Engineer: Here is the target, a RidA family protein from Alphaproteobacteria: MMKRIEPNPNAQPQTHANAILSGDDLFIAGQVGIDRKTGATVDGIASQAKVALENIEAIVTTAGGGIGDVAKLTIFVADMEAFAAHAAELQGAIFSTFPDGYLPAISLIGVTALLSPEYLIEIEGHAKIDGGS

And the starting design, an 85-residue minibinder: DEDEKEVRKVLKKALIEAGMSEEDAEREANGQIAAYKVTDETYDKLQKKLETSKNPEFKKMLREALAGVKERKDLFDALIAKAKQ

The two are predicted to dock like this:
């Protein structure tokens, strides 16, 4: 049975789920740099990456897992030059997010545009929730 | 905070003097301040992870990541110090 995962209990109706848990598989929709508390897009690619990873962690935790259960991330960037200028911060954000000795499989891809021009980075993922429920 | 407001003003002014529109300069200055905050927080987290890690391969990766983040942090700290002169 598939289960919708929504980390914000006060979430407004949306056109798609933030994640779907199907058996042990958690399919995580692309997360952008929108602060969950304020609803605002944060400034800059480094800050957006940090927030997107925090949003993913909130989703996995709500599904009953932990960030170490994330098996795959796909990272979309709207501007590869901006990514290159902030590569150290993005790498650091990833290493600071995941548990000791663990990193997921990661793809990073430059795209022409994301849904809104203010989105500089978007991160989608897949997690394996061991013993989900 | 007061230091952040002063750095933002100095950055915005410098960007405008370099030929940016006021709107673009404000957006760029905001992005650089946000990047500094992420860098500062990330540096602390990576340093703590390096101190407690028991995985040799992961420690090697943490040292490389920490060095890159430290370089960015030092650059921004120098910018802040210069802006306060």
């Amino acid at each position: 049975m598939m289960k919708r995962i929504e980390p914000n209990p006060n979430a407004q109706p949306q056109t798609h789920a933030n994640a779907i848990l199907s058996g042990d598989d958690l399919f995580i929709a692309g997360q952008v740099g929108i602060d969950r508390k304020t609803g605002a897009t944060v400034d800059g690619i480094a800050s957006q990456a940090k927030v997107a990873l925090e949003n993913i962690e909130a989703i996995v935790t709500t599904a009953g897992g932990g960030i170490g259960d994330v098996a795959k991330l796909t990272i979309f960037v709207a501007d590869m030059e901006a990514f290159a200028a902030h590569a150290a911060e993005l790498q650091g954000a990833i290493f600071s997010t995941f548990p000791d000795g663990y990193l997921p499989a990661i793809s990073l891809i430059g795209v022409t545009a994301l849904l809104s021009p203010e989105y500089l980075i978007e991160i989608e993922g897949h997690a394996k929730i061991d013993g989900g429920s | 905070d007061e230091d952040e407001k002063e750095v933002r003003k100095v950055l915005k002014k410098a960007l405008i003097e370099a030929g940016m529109s006021e709107e673009d300069a404000e957006r760029e200055a905001n992005g650089q301040i946000a990047a500094y905050k992420v860098t500062d927080e990330t540096y602390d987290k990576l340093q703590k992870k390096l101190e407690t890690s028991k995985n040799p391969e992961f420690k090697k990766m943490l040292r490389e990541a920490l060095a890159g983040v430290k370089e960015r942090k030092d650059l921004f700290d120098a910018l802040i110090a210069k802006a306060k002169q």

How does it sit?

Analyst: Its second and third helices lie against the target. Binder Leu46, Met61 and Ala65 surround the target's Phe95, while binder Phe58 rests on the loop carrying Asp100 and Gly101. Binder Glu41 and Arg72 form salt bridges with target Lys50 and Glu89, respectively. All structures and binding outcomes here are computed, not measured. Each step is compared with the template, the best design so far.

Engineer: Is Ile33Val/Val38Ile likely to hurt the interaction?

Analyst: Yes, it likely hurts badly. Binder Ile33 has no steady target contact, while Val38 sits against target Ala46, Ser47 and Lys50. The variant has no reliable pose, so neither mutation can be singled out.

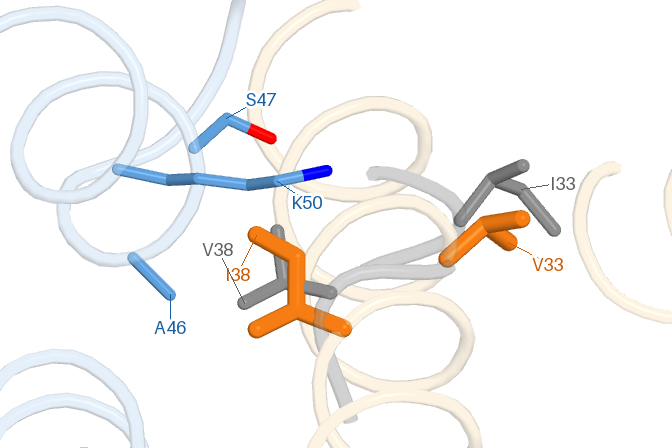
Val38Ile and Ile33Val with target Ala46, Ser47 and Lys50, showing old side chains in gray, new in orange and target residues in blue. These views use one predicted model apiece and draw its polar contacts as dashes; the text follows the consensus of the predictions, so the two can differ.

Engineer: How does binding shift, if at all, with Gly68Ala?

Analyst: It isn't predicted to shift appreciably. Either residue only grazes target Ala88, so the extra methyl seems to add little. The template stays.

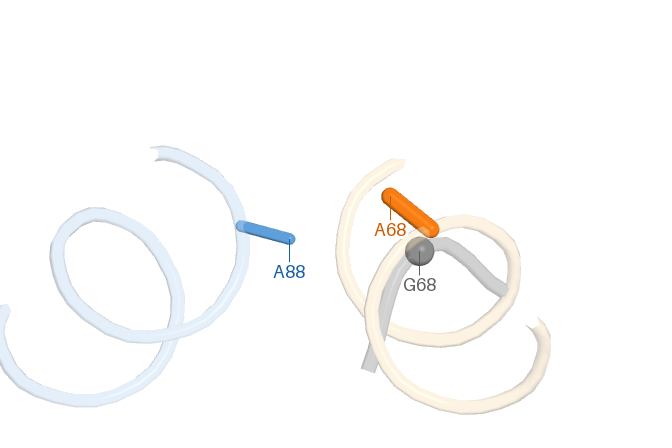
Gly68Ala near target Ala88.

Engineer: Suppose I introduce Ala34Gly. What happens to binding?

Analyst: Predicted binding increases, making this the template. Alanine rests on target Asp43, whereas glycine just brushes target Ser47. Binder Asn30 gains a hydrogen bond to Asp43, perhaps because removing the methyl makes room, although binder Val38, Lys54 and Asn55 lose contacts.

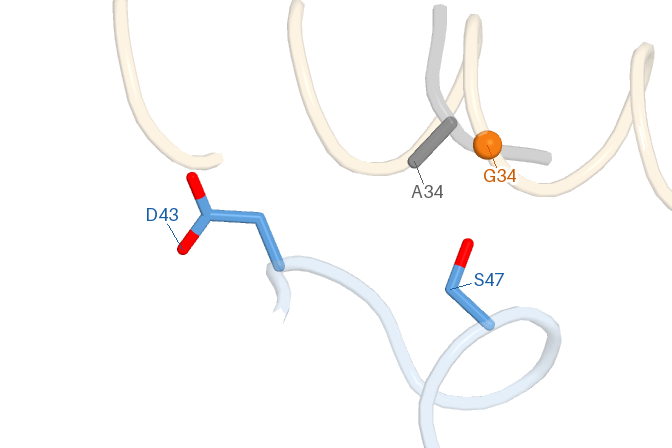
Ala34Gly near target Asp43 and Ser47.

Engineer: Would Arg27Lys/Lys49Phe hurt?

Analyst: Yes, severely, by prediction. Binder Arg27 hardly reaches target Asp43, but Lys49 lies against target Phe95 and Ser96 and hydrogen-bonds to the Phe98 backbone. A phenyl ring cannot make that bond, but with paired mutations and no dependable pose, the cause is uncertain.

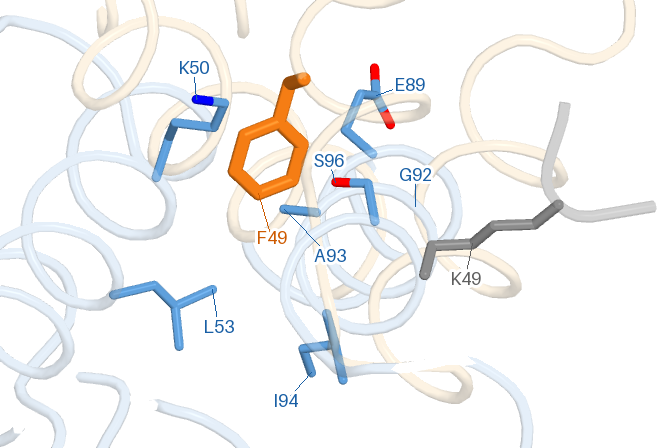
Lys49Phe, laid onto the earlier design's pose, near target Gly92, Ala93 and Ser96.

Engineer: Which way does binding move with Thr42Gln/Arg72Tyr?

Analyst: Sharply downward in the model, with no convincing pose. Binder Thr42 fits against target Gly92 and Ser96, where glutamine may be too long. Tyrosine also lacks the charge Arg72 offers target Glu89. Either could be responsible.

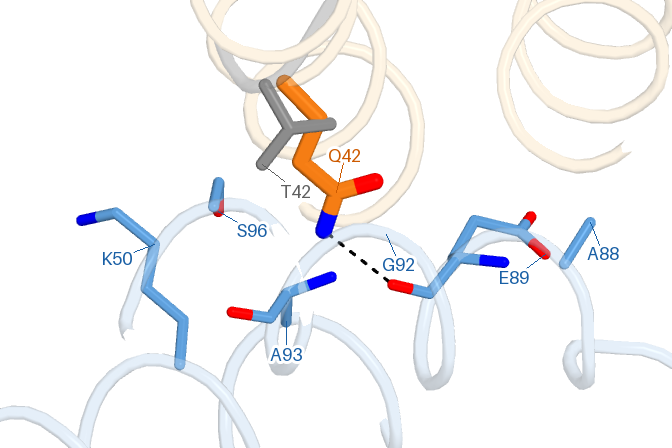
Thr42Gln near target Gly92, Ala93 and Ser96.

Engineer: What happens if I introduce Phe58Glu?

Analyst: Predicted binding decreases. The ring's packing on target Asp100 and Gly101 gives way to a hydrogen bond with the Gly101 backbone, and binder Ser53 loses its bond to Asp100. A negative charge beside that aspartate is probably a poor substitute for an aromatic surface.

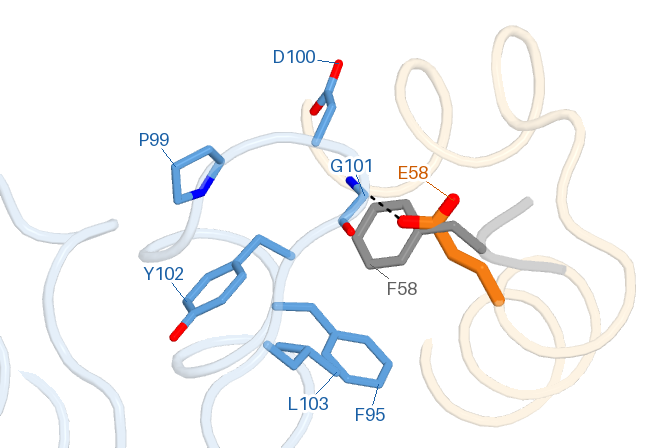
Phe58Glu beside target Asp100 and Gly101.

Engineer: Is Leu46Tyr likely to do harm?

Analyst: Yes, the predicted loss is large. Binder Leu46 nestles against target Phe95 and Ser96, and with tyrosine no credible pose emerges. The bigger, rigid ring plausibly doesn't fit there.

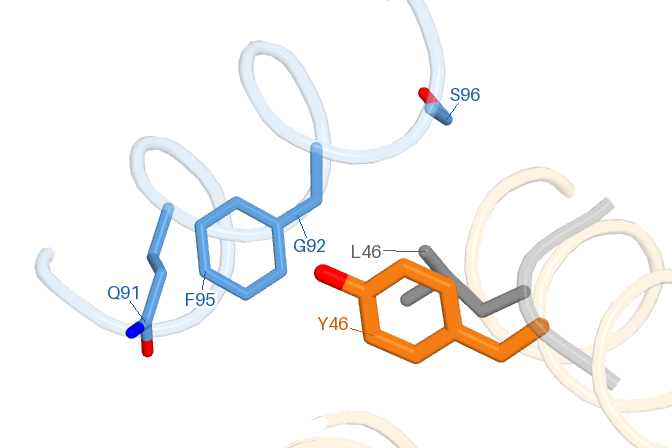
Leu46Tyr beside target Phe95 and Ser96.

Engineer: Does binding shift with Arg27His/Glu41Val?

Analyst: It is expected to shift downward. Histidine packs against and hydrogen-bonds to target Asp43, which arginine only skims, but valine gives up the salt bridge to target Lys50. At target Asp100, binder Lys49 gains a salt bridge while Ser53 loses its hydrogen bond. Losing the Lys50 pairing may outweigh the gains, though the mutations aren't separated.

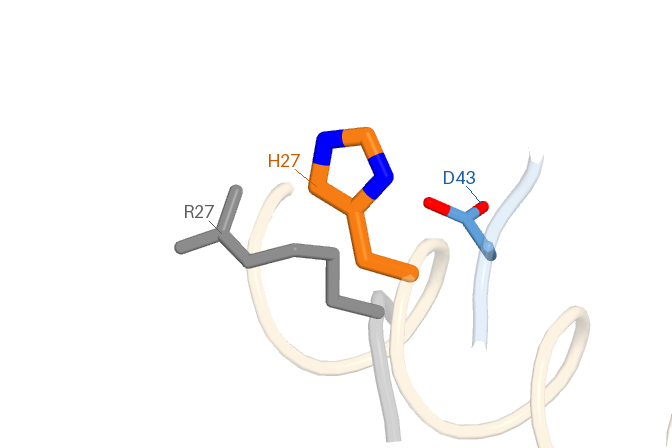
Arg27His beside target Asp43.

Engineer: Say I introduce Phe58Tyr. What happens?

Analyst: Modelled binding increases, and this becomes the template. Tyrosine keeps the packing on target Asp100 and Gly101 and also reaches Phe95. Unlike glutamate, it preserves the ring, which apparently suits this stretch between the target's helix and loop.

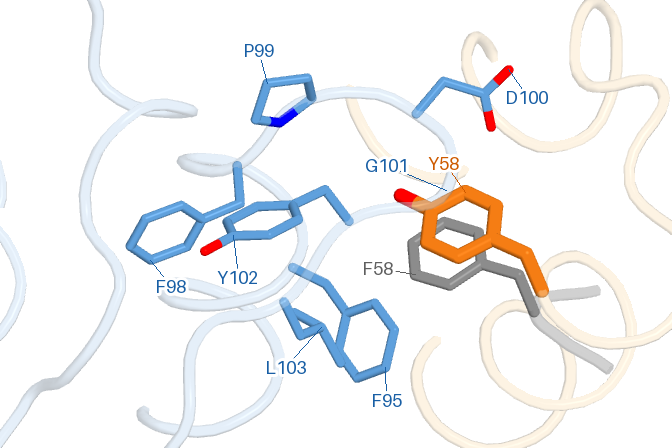
Phe58Tyr with target Phe95, Asp100 and Gly101.

Engineer: Would Val38Ile alone hurt?

Analyst: No, the interaction probably stays about the same, so the template keeps valine. Isoleucine retains target Ala46 and Lys50 but loses Glu89. That casts suspicion on Ile33Val, or the combination, for the earlier loss, although the template has since changed.

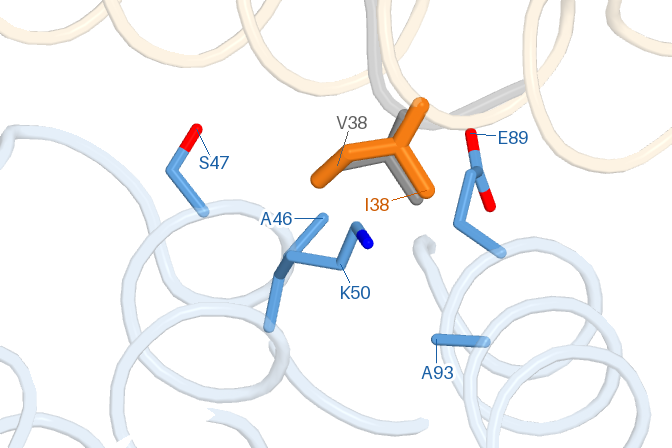
Val38Ile near target Ala46, Lys50 and Glu89.

Engineer: How does binding shift with Thr42Ala/Lys49Thr?

Analyst: Upward, by prediction, and both mutations enter the template. Binder position 42 keeps target Gly92 but releases Ser96. Position 49 trades target Ser96 and the Phe98 backbone bond for packing on Asp100. Binder Met61 gains target Leu103, while Ala35 and Thr39 leave target Glu89. Shorter side chains may seat the helix better, but neither earns the credit alone.

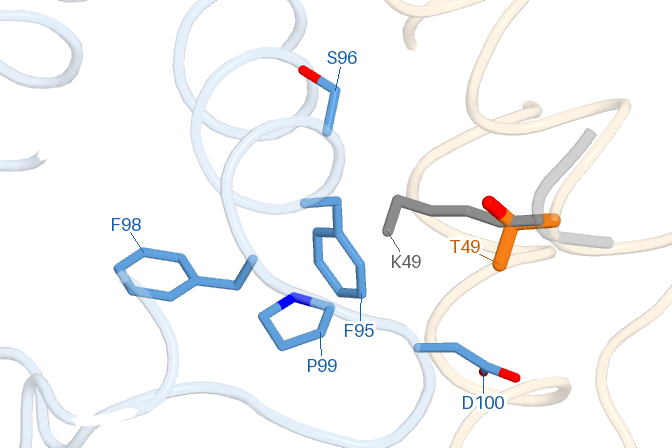
Lys49Thr near target Ser96, Phe98 and Asp100.

Engineer: What if I introduce Leu46Ala/Phe76Thr?

Analyst: Predicted binding drops steeply. Alanine still meets target Phe95 but loses Ser96. Binder Tyr58 and Met61 come off Phe95, and Ser53 off Asp100, despite new contacts from binder Val38, Glu41 and Lys45. Position 76 has no steady target contact either way. A loosened cluster around Phe95 is a plausible cause, though Phe76Thr could affect the binder's fold.

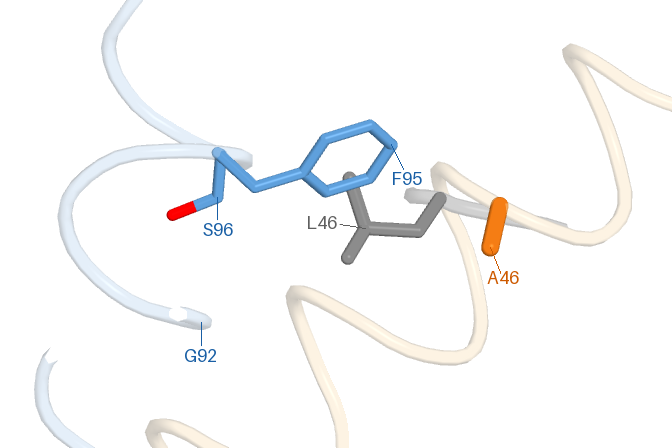
Leu46Ala near target Gly92, Phe95 and Ser96.

Engineer: Is Leu46Pro/Arg72Gln likely to hurt?

Analyst: Yes, it likely hurts greatly, leaving no trustworthy pose. Proline tends to break helices, and here it replaces the leucine against target Phe95 and Ser96. Neutral glutamine cannot keep the salt bridge to target Glu89. Both may contribute.

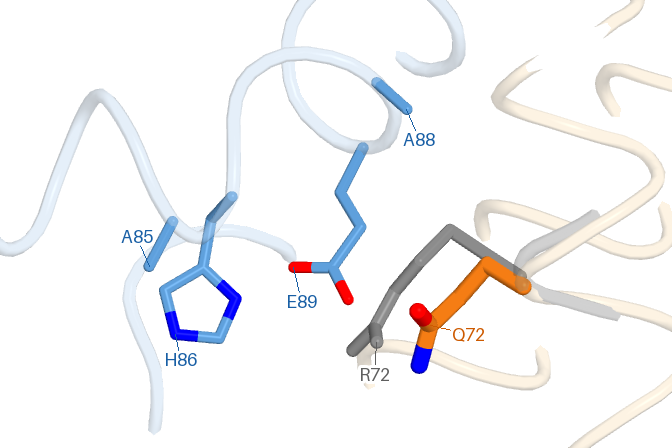
Arg72Gln near target His86 and Glu89.

Engineer: Where does binding go with Leu46Val?

Analyst: Far downward in the prediction. Leucine presses against target Phe95 and Ser96, while valine scarcely reaches Phe95. It is still hydrophobic, but seemingly too short, and its branching is less favorable in a helix.

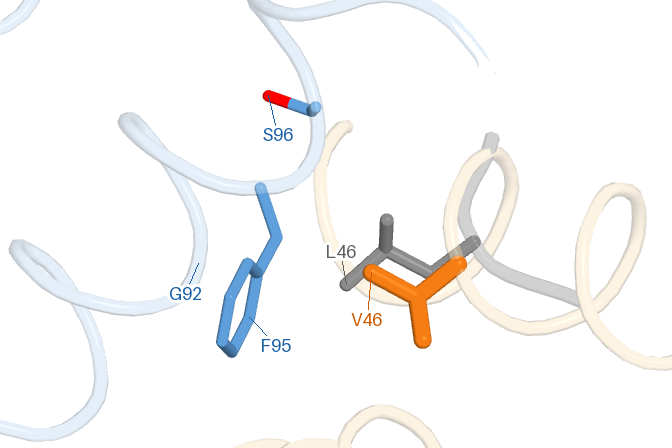
Leu46Val near target Phe95 and Ser96.

Engineer: Suppose I introduce Ile16Val/Ala65Val. What happens?

Analyst: Computed binding increases, so the template takes both. Binder position 16, in the first helix, has no steady target contact before or after. Position 65 keeps target Gln91 and Phe95, and binder Met61 loses target Leu103. Valine may fill the space beside Phe95 better, but the contacts alone don't explain the gain or assign it.

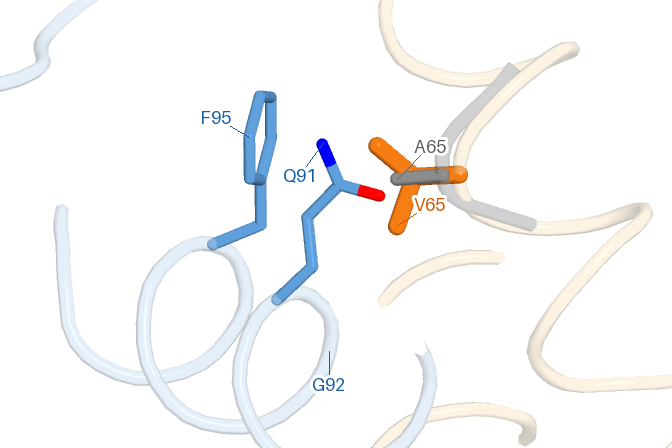
Ala65Val beside target Gln91 and Phe95.

Engineer: Would reverting with Thr49Lys hurt?

Analyst: Yes, it likely hurts. Lysine hydrogen-bonds to the backbone of target Phe95 and Phe98 but gives up threonine's packing on Asp100. Those bonds may not repay the cost of pinning down a long, flexible side chain. Threonine stays.

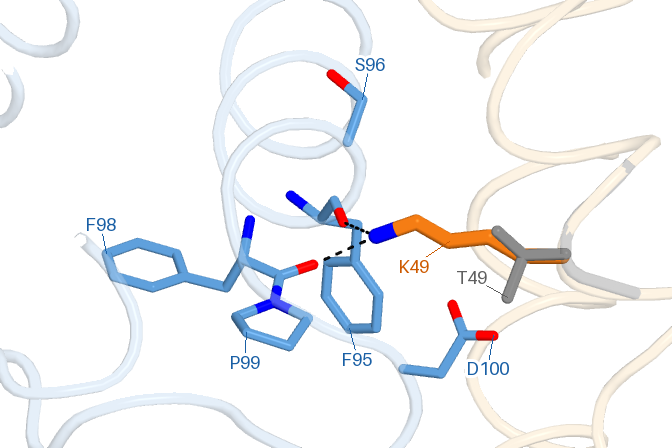
Thr49Lys near target Phe95, Phe98 and Asp100.

Engineer: How does binding shift with Leu46Val on this template?

Analyst: Downward again, though the predicted loss is less severe. Valine only brushes target Gly92, Phe95 and Ser96, and binder Val38 swaps target Lys50 for Glu89. Leucine's reach still appears to matter.

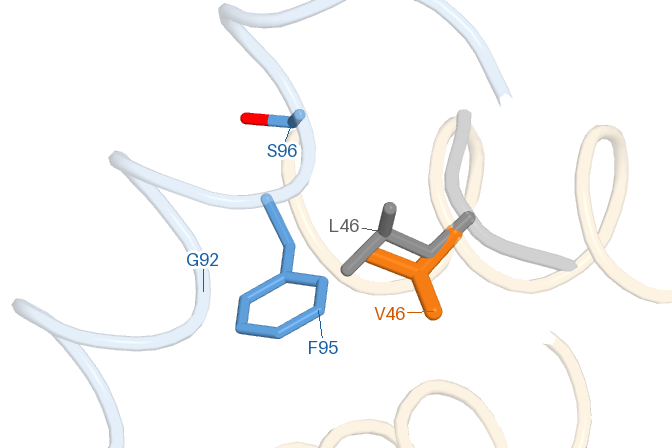
Leu46Val near target Gly92, Phe95 and Ser96.

Engineer: Which design comes out best overall?

Analyst: The one carrying Ile16Val/Ala34Gly/Thr42Ala/Lys49Thr/Phe58Tyr/Ala65Val. It is predicted to bind far better than the start, with a confidently modelled interface.

Its sequence is: DEDEKEVRKVLKKALVEAGMSEEDAEREANGQIGAYKVTDEAYDKLQKTLETSKNPEYKKMLREVLAGVKERKDLFDALIAKAKQ

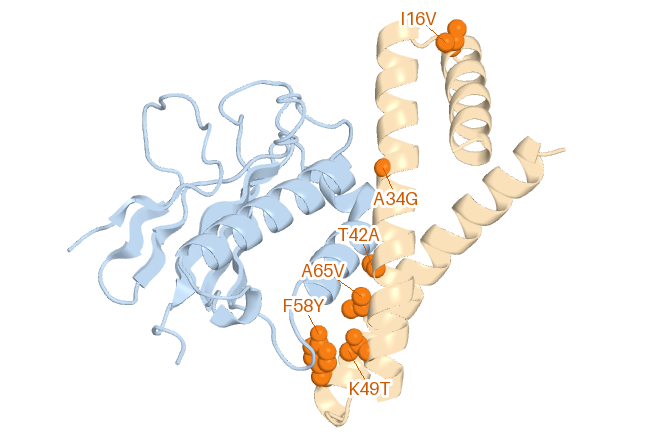
The final complex, with the target in pale blue, the binder in pale orange and side chains that differ from the start as orange spheres.

Engineer: So what does this target want from a binder?

Analyst: The predictions favor a hydrophobic cluster around target Phe95, built from binder Leu46, Tyr58, Met61, Leu62 and Val65. Position 46 prefers leucine to tyrosine or valine, and position 58 an aromatic ring, with tyrosine ahead of phenylalanine.

Nearby, they favor compact binder residues: glycine at 34, threonine at 49 against target Asp100 and, less certainly, alanine at 42 against target Gly92. Valine and isoleucine serve about equally at 38.

Around the edges, the best model hydrogen-bonds binder Asn30 to target Asp43 and binder Ser53 to target Asp100. It also keeps the salt bridges from binder Glu41 to target Lys50 and binder Arg72 to target Glu89. Every variant replacing Glu41 or Arg72 fares worse, though always with another mutation alongside.

The predictions argue against shrinking or enlarging Leu46, placing an acid at 58, or restoring the long lysine at 49.